Antibody variants against a Nonomuraea cupredoxin domain

The target is a cupredoxin domain-containing protein from an unclassified Nonomuraea, possibly just one domain of it.

Target sequence: MINVTVNEFSFVIAKRDLAAGTYTFMIDNVGSAPHAMALEGPAVGTQQSDVVDGGKQTEWTVTLQAGTYEVWCPVGNHRAQGMETTLTVK

The site centres on a short helix, Arg79 to Gln81, with neighbouring loops and strands. The binder is an antibody Fv.

Starting sequences: VH: QVQLLQGGAGLLKPSETLSLTCAVYGGFSSLLSISWIRQPPGKGLEWIGEIYTVEYKVYNPSLESRISISVDTSKNQVFLRVRFVTAADTAVYFCSGGKLRLRDLTLFNIWGQGTMVTVSS VL: DIVMTQSPLSLPVTPGEPASISCRSSQSLVNNKGLNVLVWYLQKPGQAPHLLIYLASYRASGVPGRFSGSGSGTDFTLKISRVEVEDVGVYYCMQLLSDPSTFGQGTKLEIK

Modelled complex:
Amino acid sequence: MINVTVNEFSFVIAKRDLAAGTYTFMIDNVGSAPHAMALEGPAVGTQQSDVVDGGKQTEWTVTLQAGTYEVWCPVGNHRAQGMETTLTVK
Amino acid sequence: QVQLLQGGAGLLKPSETLSLTCAVYGGFSSLLSISWIRQPPGKGLEWIGEIYTVEYKVYNPSLESRISISVDTSKNQVFLRVRFVTAADTAVYFCSGGKLRLRDLTLFNIWGQGTMVTVSS
Amino acid sequence: DIVMTQSPLSLPVTPGEPASISCRSSQSLVNNKGLNVLVWYLQKPGQAPHLLIYLASYRASGVPGRFSGSGSGTDFTLKISRVEVEDVGVYYCMQLLSDPSTFGQGTKLEIK
């Protein structure tokens, strides 16, 4: 279980250096706008969580291989606002 | 390679509903969103609205009361409807989409061929 | 809405000569990562627009090296170092930072 806090317009990921494996992200939206978490890496296609309304939480389980993953919010123009980061998997 | 092919009626009378389709070939799931953009004859481009893969929609406020954008994921098609058209809605209508890339903000780098819509006076 | 203003609106050029197009926004286009969320399109006659430059200064795949973008904040420039006949069309800047996304008026590049 990895806690991810989202708001307008950032991600705070509690653990950022991960070994390959299966993880459940606990996505906590502390903002007022809807947000979601998308992941893409060099060896895998794009995966996305459900949309989380403001003040709500969701769990999202993904299996990650080694590599560097791009992470962003796919809702509206949130990525253009800067809602993106990276996640390293060893 | 993703391609967008457009369809729908091109000639309308005032007060009718404009209905256009945008069919996605070669990777619908790789797109972040599909946008609709129009261009009146001899004039510039106007963004109309957008539908995201998470079923989130954003419309240009100037048109919001008259438009809807929807998707049929079983057919990989996106639809634009514009109600109560007038001569001011005469334009070429484009659909456009972008690939999902983290540092690539080119949401409009794949375009349909355009559909000329004429609203008679 | 963010207003995008291009100049000139008409740009006749001789092939082989440089061209420069200005785009100004009514508000800063810098996002919370310090990136300028501005793109440039070329619409050739009878075609849909195609992307030239993104994030103010990065060339899209397949765009010739004679195209370059620069600028920051509210002032942006597209330059063509040596205009070719195939460069004829209407150039648009577009902001994607704020909804609704908005375009400049367009700059029509023509061969003299």

Binder residues are marked heavy or light, and all others belong to the target. Numbering is sequential along each chain and follows no antibody scheme. All structures and binding outcomes here are computed rather than measured. Each variant is made from the baseline, the best design so far.

1. If heavy valine 54 to tyrosine, heavy leucine 105 to glutamate and light asparagine 32 to glutamine were adopted, would they be worth keeping? No, predicted binding declines. In the starting design, heavy Val54 has no stable contact, heavy Leu105 rests against Arg79 and Ala80, and light Asn32 hydrogen-bonds to the Gln81 backbone. The variant cannot be placed reliably, so no single swap can be blamed.

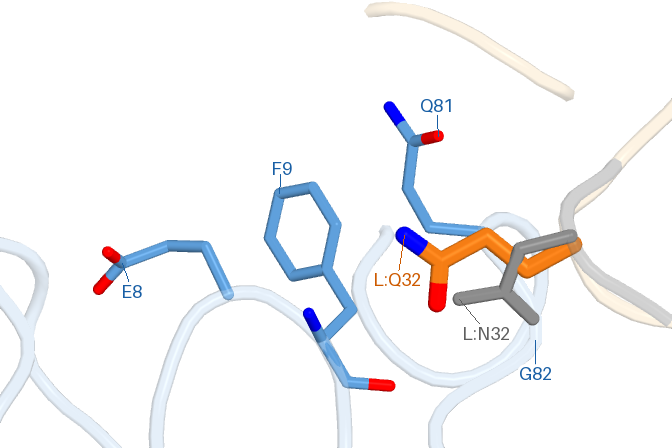
Light asparagine 32 to glutamine, with the old side chain gray, the new one orange, and target residues including Phe9, Gln81 and Gly82 blue. Each close-up shows one of several predicted models, with close polar atoms joined by dashes; the discussion ignores those that don't recur across predictions.

2. Would heavy arginine 101 to serine disrupt binding? No, it enhances predicted binding and enters the baseline. Both side chains only graze the target, but the binder shifts: heavy Leu100 meets Ala80, and the backbones of heavy Leu102 and heavy Arg103 hydrogen-bond to Glu84. The smaller residue may let this loop, CDR-H3, settle closer.

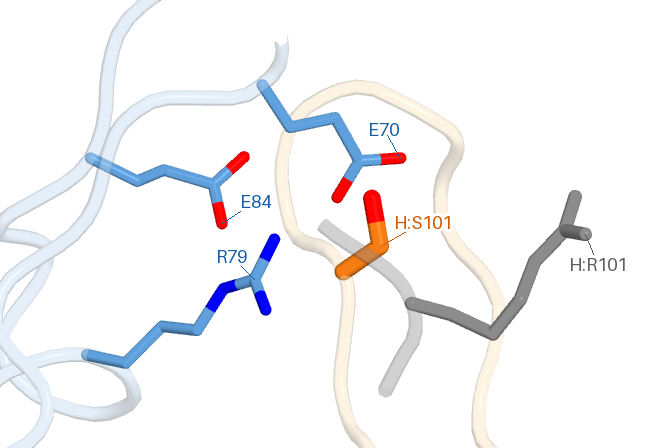
Heavy arginine 101 to serine near Glu70, Arg79 and Glu84, with the old binder laid onto the new pose.

3. Is this binder improved by heavy tyrosine 52 to phenylalanine with heavy arginine 103 to alanine? It appears so, by a large predicted margin, and both swaps are kept. Heavy Phe52 still lies against Gly76, without the hydroxyl's hydrogen bond. Heavy Ala103 keeps the backbone bond to Glu84 but gives up a Glu70 salt bridge and contact with Thr86. These losses do not explain the gain.

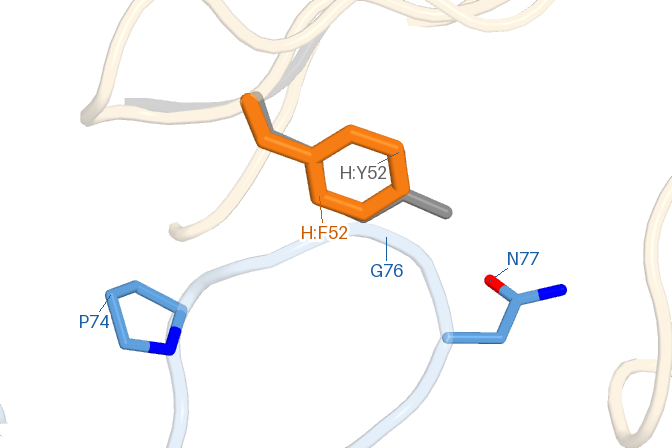
Heavy tyrosine 52 to phenylalanine beside Pro74, Gly76 and Asn77.

4. Would heavy aspartate 104 to arginine be worth keeping? No, predicted binding falls sharply. Heavy Asp104 sits near the likewise negative Glu70, so reversing its charge looks attractive. Yet the variant has no dependable bound structure, and the contacts offer no explanation.

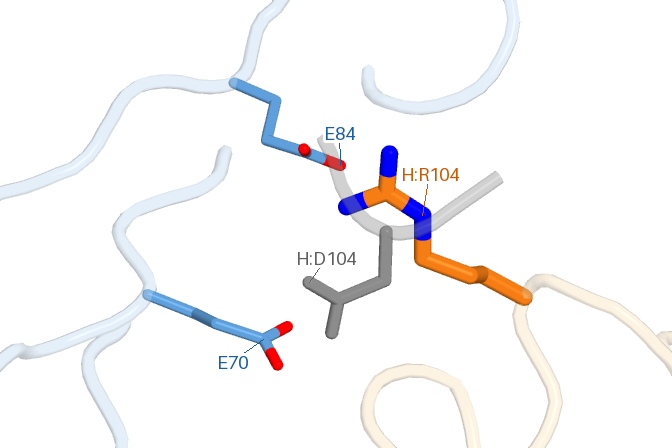
Heavy aspartate 104 to arginine near Glu70 and Glu84, with the variant laid onto the earlier pose.

5. Would heavy alanine 103 to serine with light serine 101 to threonine disrupt binding? Yes, severely, according to the prediction. Heavy Ser103 adds a hydrogen bond to Glu84 alongside the backbone one, while light Thr101 loses only a faint contact with Asn77. Neither change readily accounts for so large a drop.

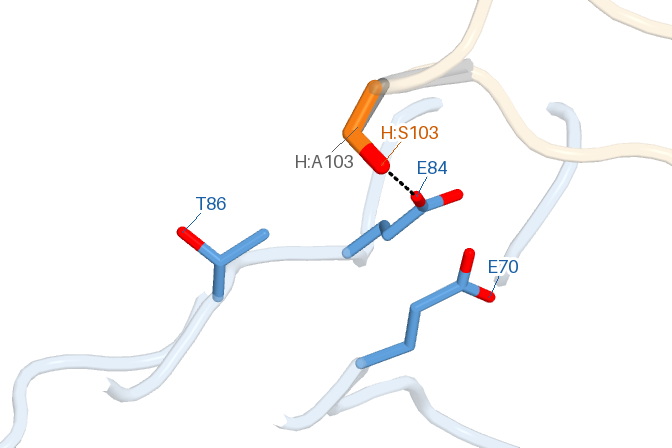
Heavy alanine 103 to serine beside Glu70, Glu84 and Thr86.

6. Is the binder improved by heavy leucine 32 to tryptophan, heavy leucine 100 to phenylalanine and heavy serine 101 to asparagine? It appears not; modelled binding is far worse. Heavy Trp32 trades Trp72 for Arg79, to which heavy Asn101 also hydrogen-bonds. Heavy Phe100 loses the backbone bond to Arg79, and both it and light Val37 leave Ala80. A loosened hold on the helix may be the cause.

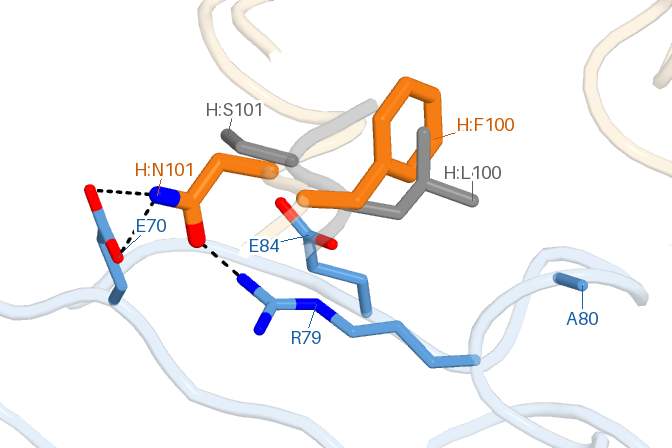
Heavy serine 101 to asparagine and heavy leucine 100 to phenylalanine near Glu70, Arg79, Ala80 and Glu84.

7. If light asparagine 31 to aspartate, light asparagine 32 to glutamate and light leucine 97 to serine were adopted, would they be worth keeping? No, predicted binding declines steeply. The original residues hydrogen-bond to Ala80, Gln81 and Phe9, and cover Gln81 and Gly82. The variant finds no convincing placement. Acidic side chains may suit this backbone-rich patch poorly because, unlike asparagine, they normally cannot donate hydrogen bonds.

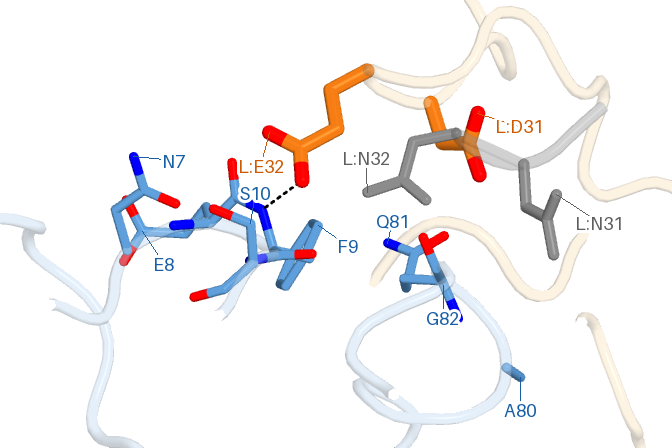
Light asparagine 32 to glutamate and light asparagine 31 to aspartate near Phe9, Ala80, Gln81 and Gly82.

8. Would heavy leucine 102 to isoleucine with light asparagine 32 to glutamate disrupt binding? Yes, predicted binding is badly disrupted. In the baseline, heavy Leu102 lies against Gly82 and Glu84, while light Asn32 bonds to the backbones of Phe9 and Gln81. Disturbing those bonds is a plausible cause, but the variant's structure is too uncertain to tell.

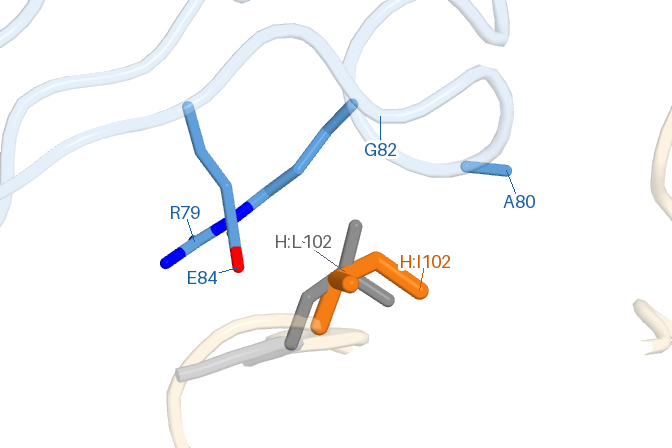
Heavy leucine 102 to isoleucine among Arg79, Ala80, Gly82 and Glu84.

9. Is the binder improved by heavy phenylalanine 52 to tyrosine with heavy leucine 100 to tyrosine? It appears not; computed binding worsens. Heavy Tyr52 touches Gly76 without regaining its hydrogen bond. Heavy Tyr100 adds a bond to the Ala80 backbone, but light Val37 loses Ala80 and heavy Leu102 loses Gly82. As with phenylalanine, a ring at heavy position 100 may crowd its neighbours away.

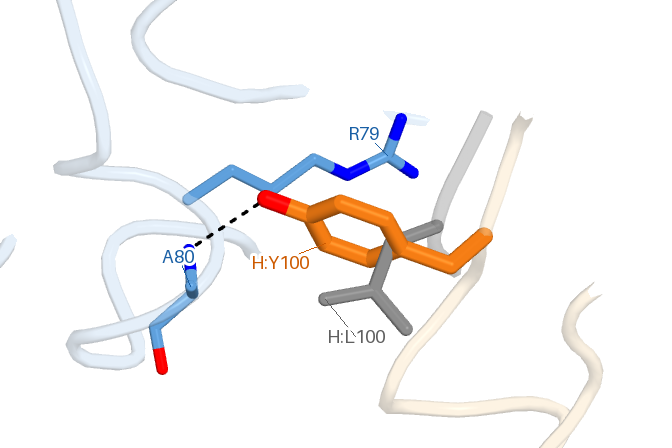
Heavy leucine 100 to tyrosine beside Arg79 and Ala80.

10. Would heavy aspartate 104 to tyrosine with light asparagine 32 to leucine be worth adopting? No, predicted binding is much weaker, and no reliable complex emerges. The heavy swap removes a negative charge near Glu70. The light swap removes the amide that bonds to the Phe9 backbone, which may matter, though either swap could be responsible.

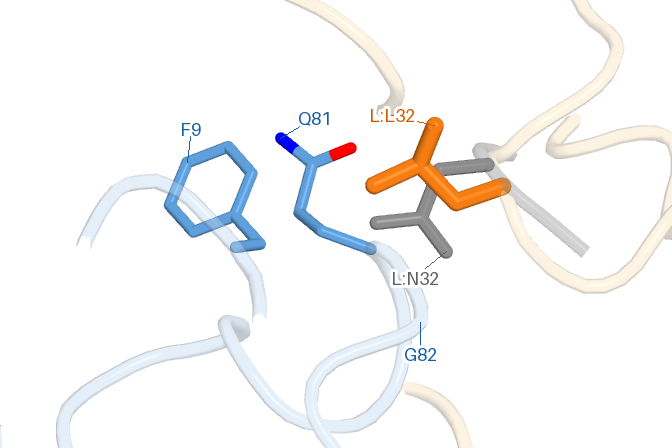
Light asparagine 32 to leucine beside Phe9, Gln81 and Gly82.

11. Would heavy leucine 32 to aspartate, heavy glycine 98 to methionine and heavy aspartate 104 to arginine disrupt binding? No, they enhance predicted binding, and all three join the baseline. Heavy Asp32 exchanges contact with Trp72 for a salt bridge to Arg79, and heavy Arg104 forms one with Glu70. Heavy Met98, like the glycine, makes no lasting contact. Charge pairing probably helps, but heavy Arg104 fares badly alone in variant 4, so its effect seems to depend on its companions.

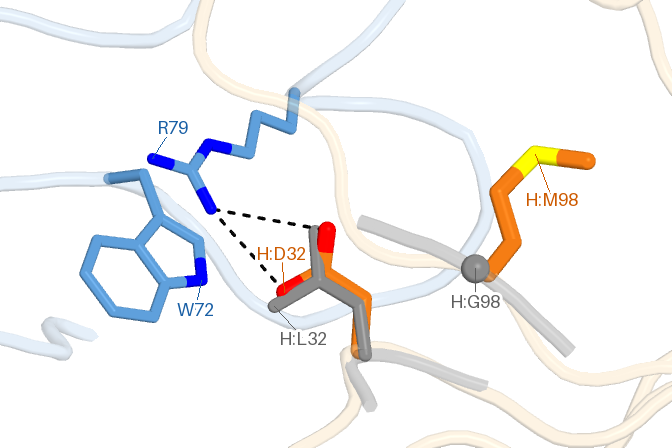
Heavy leucine 32 to aspartate and heavy glycine 98 to methionine, shown with Trp72 and Arg79.

12. Is the binder improved by heavy tyrosine 56 to arginine with heavy leucine 102 to isoleucine? It appears not; predicted binding worsens. Heavy Ile102 keeps the leucine's contacts. Heavy Arg56 retains Pro34 but loses Val75 and Gly76, and heavy Val54 leaves Gln48. A flat ring probably covers this largely nonpolar patch better than a flexible, charged chain.

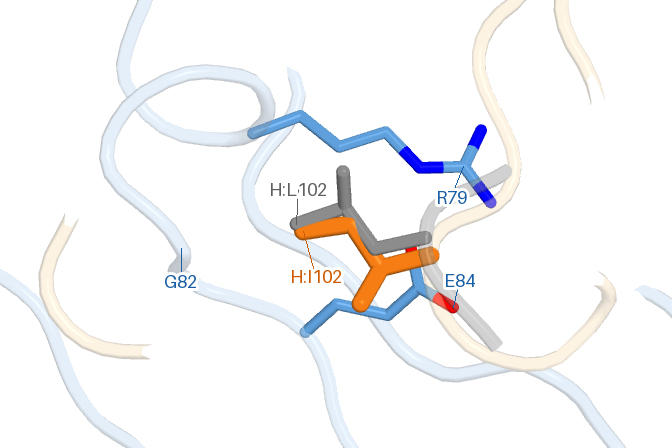
Heavy leucine 102 to isoleucine beside Arg79, Gly82 and Glu84.

13. If heavy tyrosine 56 to glycine and light aspartate 99 to asparagine were adopted, would they be worth keeping? No, modelled binding drops greatly. Heavy Gly56 loses Pro34, Val75 and Gly76, light Asn99 loses Asn77, and heavy Thr53 no longer bonds to Gln48. New contacts from heavy Phe52 and heavy Glu55 apparently cannot compensate.

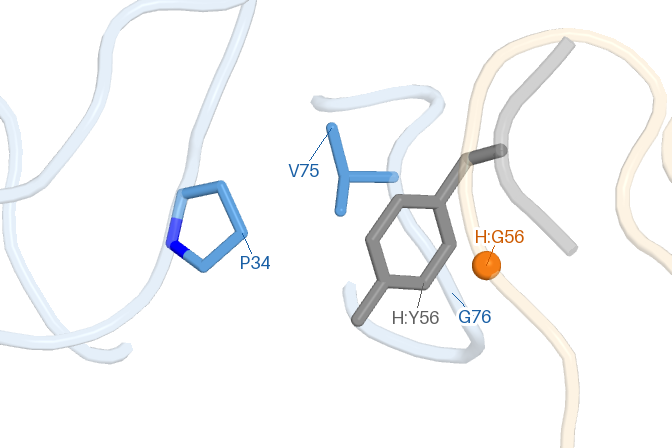
Heavy tyrosine 56 to glycine beside Pro34, Val75 and Gly76.

14. Would light leucine 97 to threonine disrupt binding? No, predicted binding looks undisturbed, and the baseline stays. Light Thr97 only brushes Asn77 and Gln81, where the leucine's backbone bonds to both. However, light Ser98 and light Asp99 gain hydrogen bonds to Asn77, which may offset the loss.

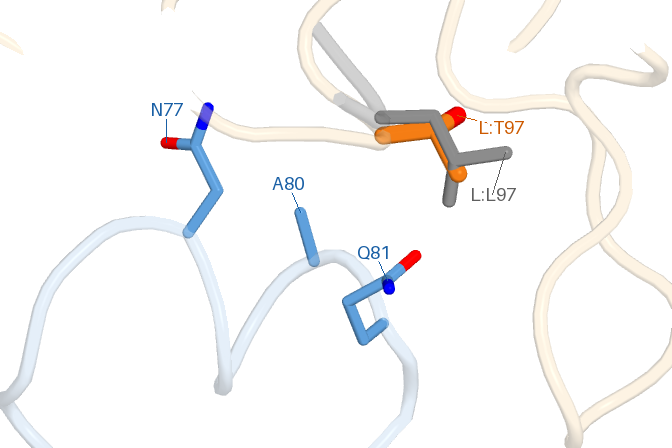
Light leucine 97 to threonine near Asn77, Ala80 and Gln81.

15. Is the binder improved by heavy serine 101 to asparagine with heavy alanine 103 to aspartate? It appears not; predicted binding hardly moves, and neither is kept. Heavy Asn101 loses the serine's hydrogen bond to Glu70, and heavy Asp103 brings a like charge near that residue. Its preserved backbone bond to Glu84 and new contact with Thr86 may balance these costs.

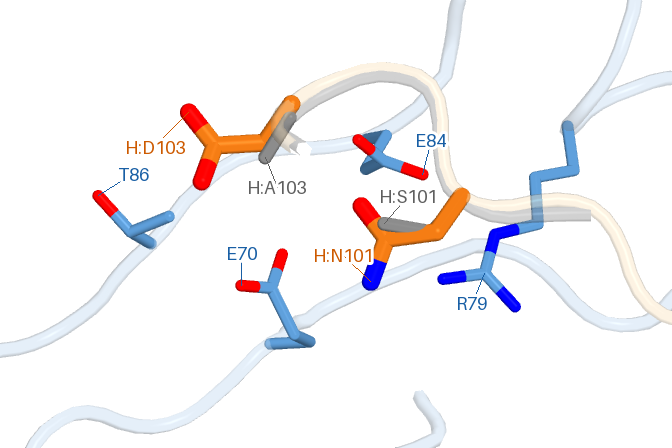
Heavy alanine 103 to aspartate and heavy serine 101 to asparagine near Glu70, Arg79, Glu84 and Thr86.

16. Would heavy lysine 99 to alanine with light lysine 33 to alanine be worth keeping? No, predicted binding declines sharply. Heavy Lys99 forms a salt bridge with Glu40, and light Lys33 bonds to the backbones of Gly82 and Glu84. Neither alanine holds a contact, which presumably outweighs any relief of repulsion between heavy Lys99 and Arg79.

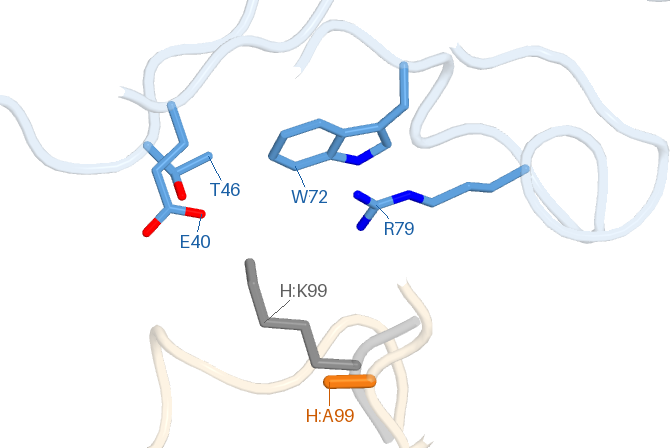
Heavy lysine 99 to alanine among Glu40, Thr46, Trp72 and Arg79.

17. Would heavy phenylalanine 52 to methionine, heavy alanine 103 to proline and light leucine 97 to arginine disrupt binding? Yes, a large loss is predicted. Heavy Met52 still meets Gly76, and light Arg97 bonds to Gln81 without the leucine's packing. Heavy Pro103 touches Glu84 and Thr86, but lacks a backbone NH and loses the Glu84 bond that arginine, alanine, serine and aspartate all make. That may contribute, especially as heavy Leu102 also stops resting against Glu84.

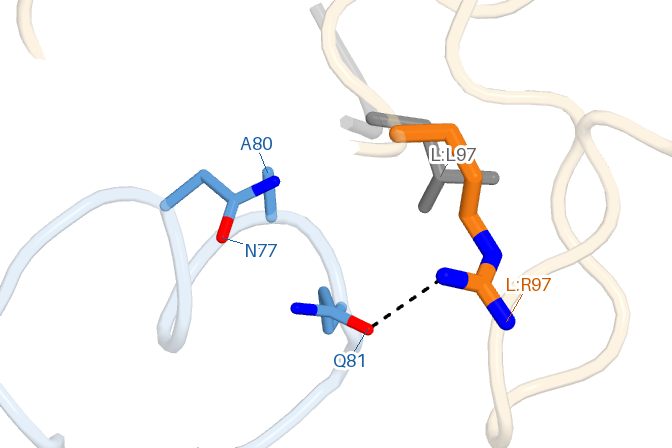
Light leucine 97 to arginine near Asn77, Ala80 and Gln81.

18. Is the binder improved by light lysine 33 to arginine with light serine 98 to glutamine? It appears not; computed binding is about the same, so the baseline stands. Light Arg33 loses the bond to Gly82 but keeps the one to the Glu84 backbone, and light Gln98 remains peripheral. Another long, positive donor seems able to stand in for the lysine.

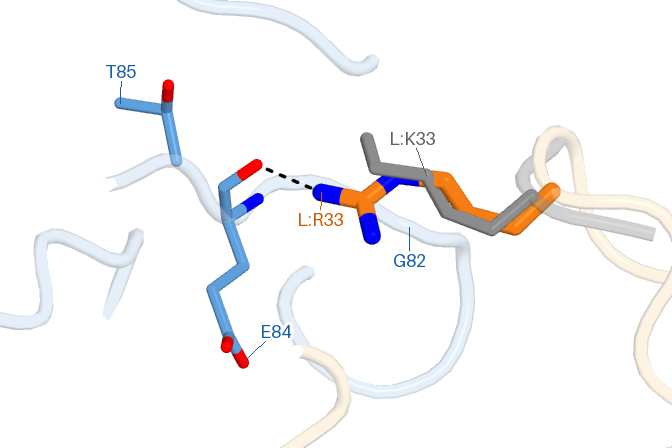
Light lysine 33 to arginine beside Gly82, Glu84 and Thr85.

The best design is variant 11, predicted to bind far better than the start. Its swaps are all in the heavy chain: leucine 32 to aspartate, tyrosine 52 to phenylalanine, glycine 98 to methionine, arginine 101 to serine, arginine 103 to alanine and aspartate 104 to arginine.

Final sequences: VH: QVQLLQGGAGLLKPSETLSLTCAVYGGFSSLDSISWIRQPPGKGLEWIGEIFTVEYKVYNPSLESRISISVDTSKNQVFLRVRFVTAADTAVYFCSGMKLSLARLTLFNIWGQGTMVTVSS VL: DIVMTQSPLSLPVTPGEPASISCRSSQSLVNNKGLNVLVWYLQKPGQAPHLLIYLASYRASGVPGRFSGSGSGTDFTLKISRVEVEDVGVYYCMQLLSDPSTFGQGTKLEIK

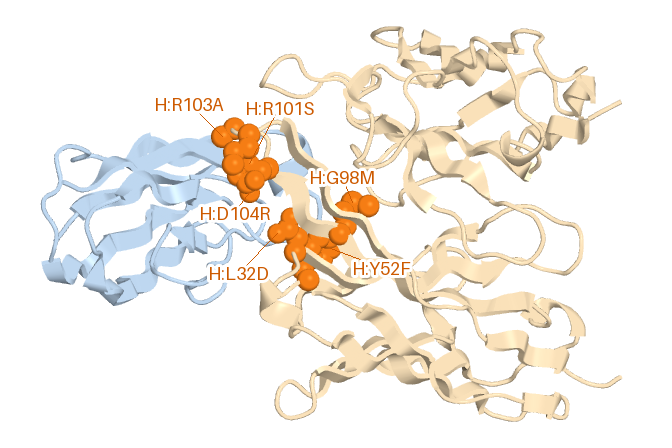
The final complex, with the target pale blue, the binder pale orange and side chains that differ from the start as orange spheres.

The predictions favor a CDR-H3 whose backbone bonds to Arg79 and Glu84, with leucines at heavy 100 and 102 and small residues at heavy 101 and 103. Around it they favor paired charges: heavy Asp32 with Arg79, heavy Lys99 with Glu40, and heavy Arg104 with Glu70. Aromatic rings at heavy 52 and 56 suit the Pro34, Val75 and Gly76 patch. The target's exposed backbone suits hydrogen-bond donors, namely asparagines at light 31 and 32 and lysine or arginine at light 33.

The predictions disfavor variants that replace light Asn32 or heavy Tyr56, trim both contacting lysines, put a ring at heavy 100 or proline at heavy 103, or introduce heavy Arg104 alone. Even serine at heavy 103 fares poorly when paired with light Thr101. Most of these preferences rest on combined swaps, and heavy Ser101 is the only predicted gain shown in isolation.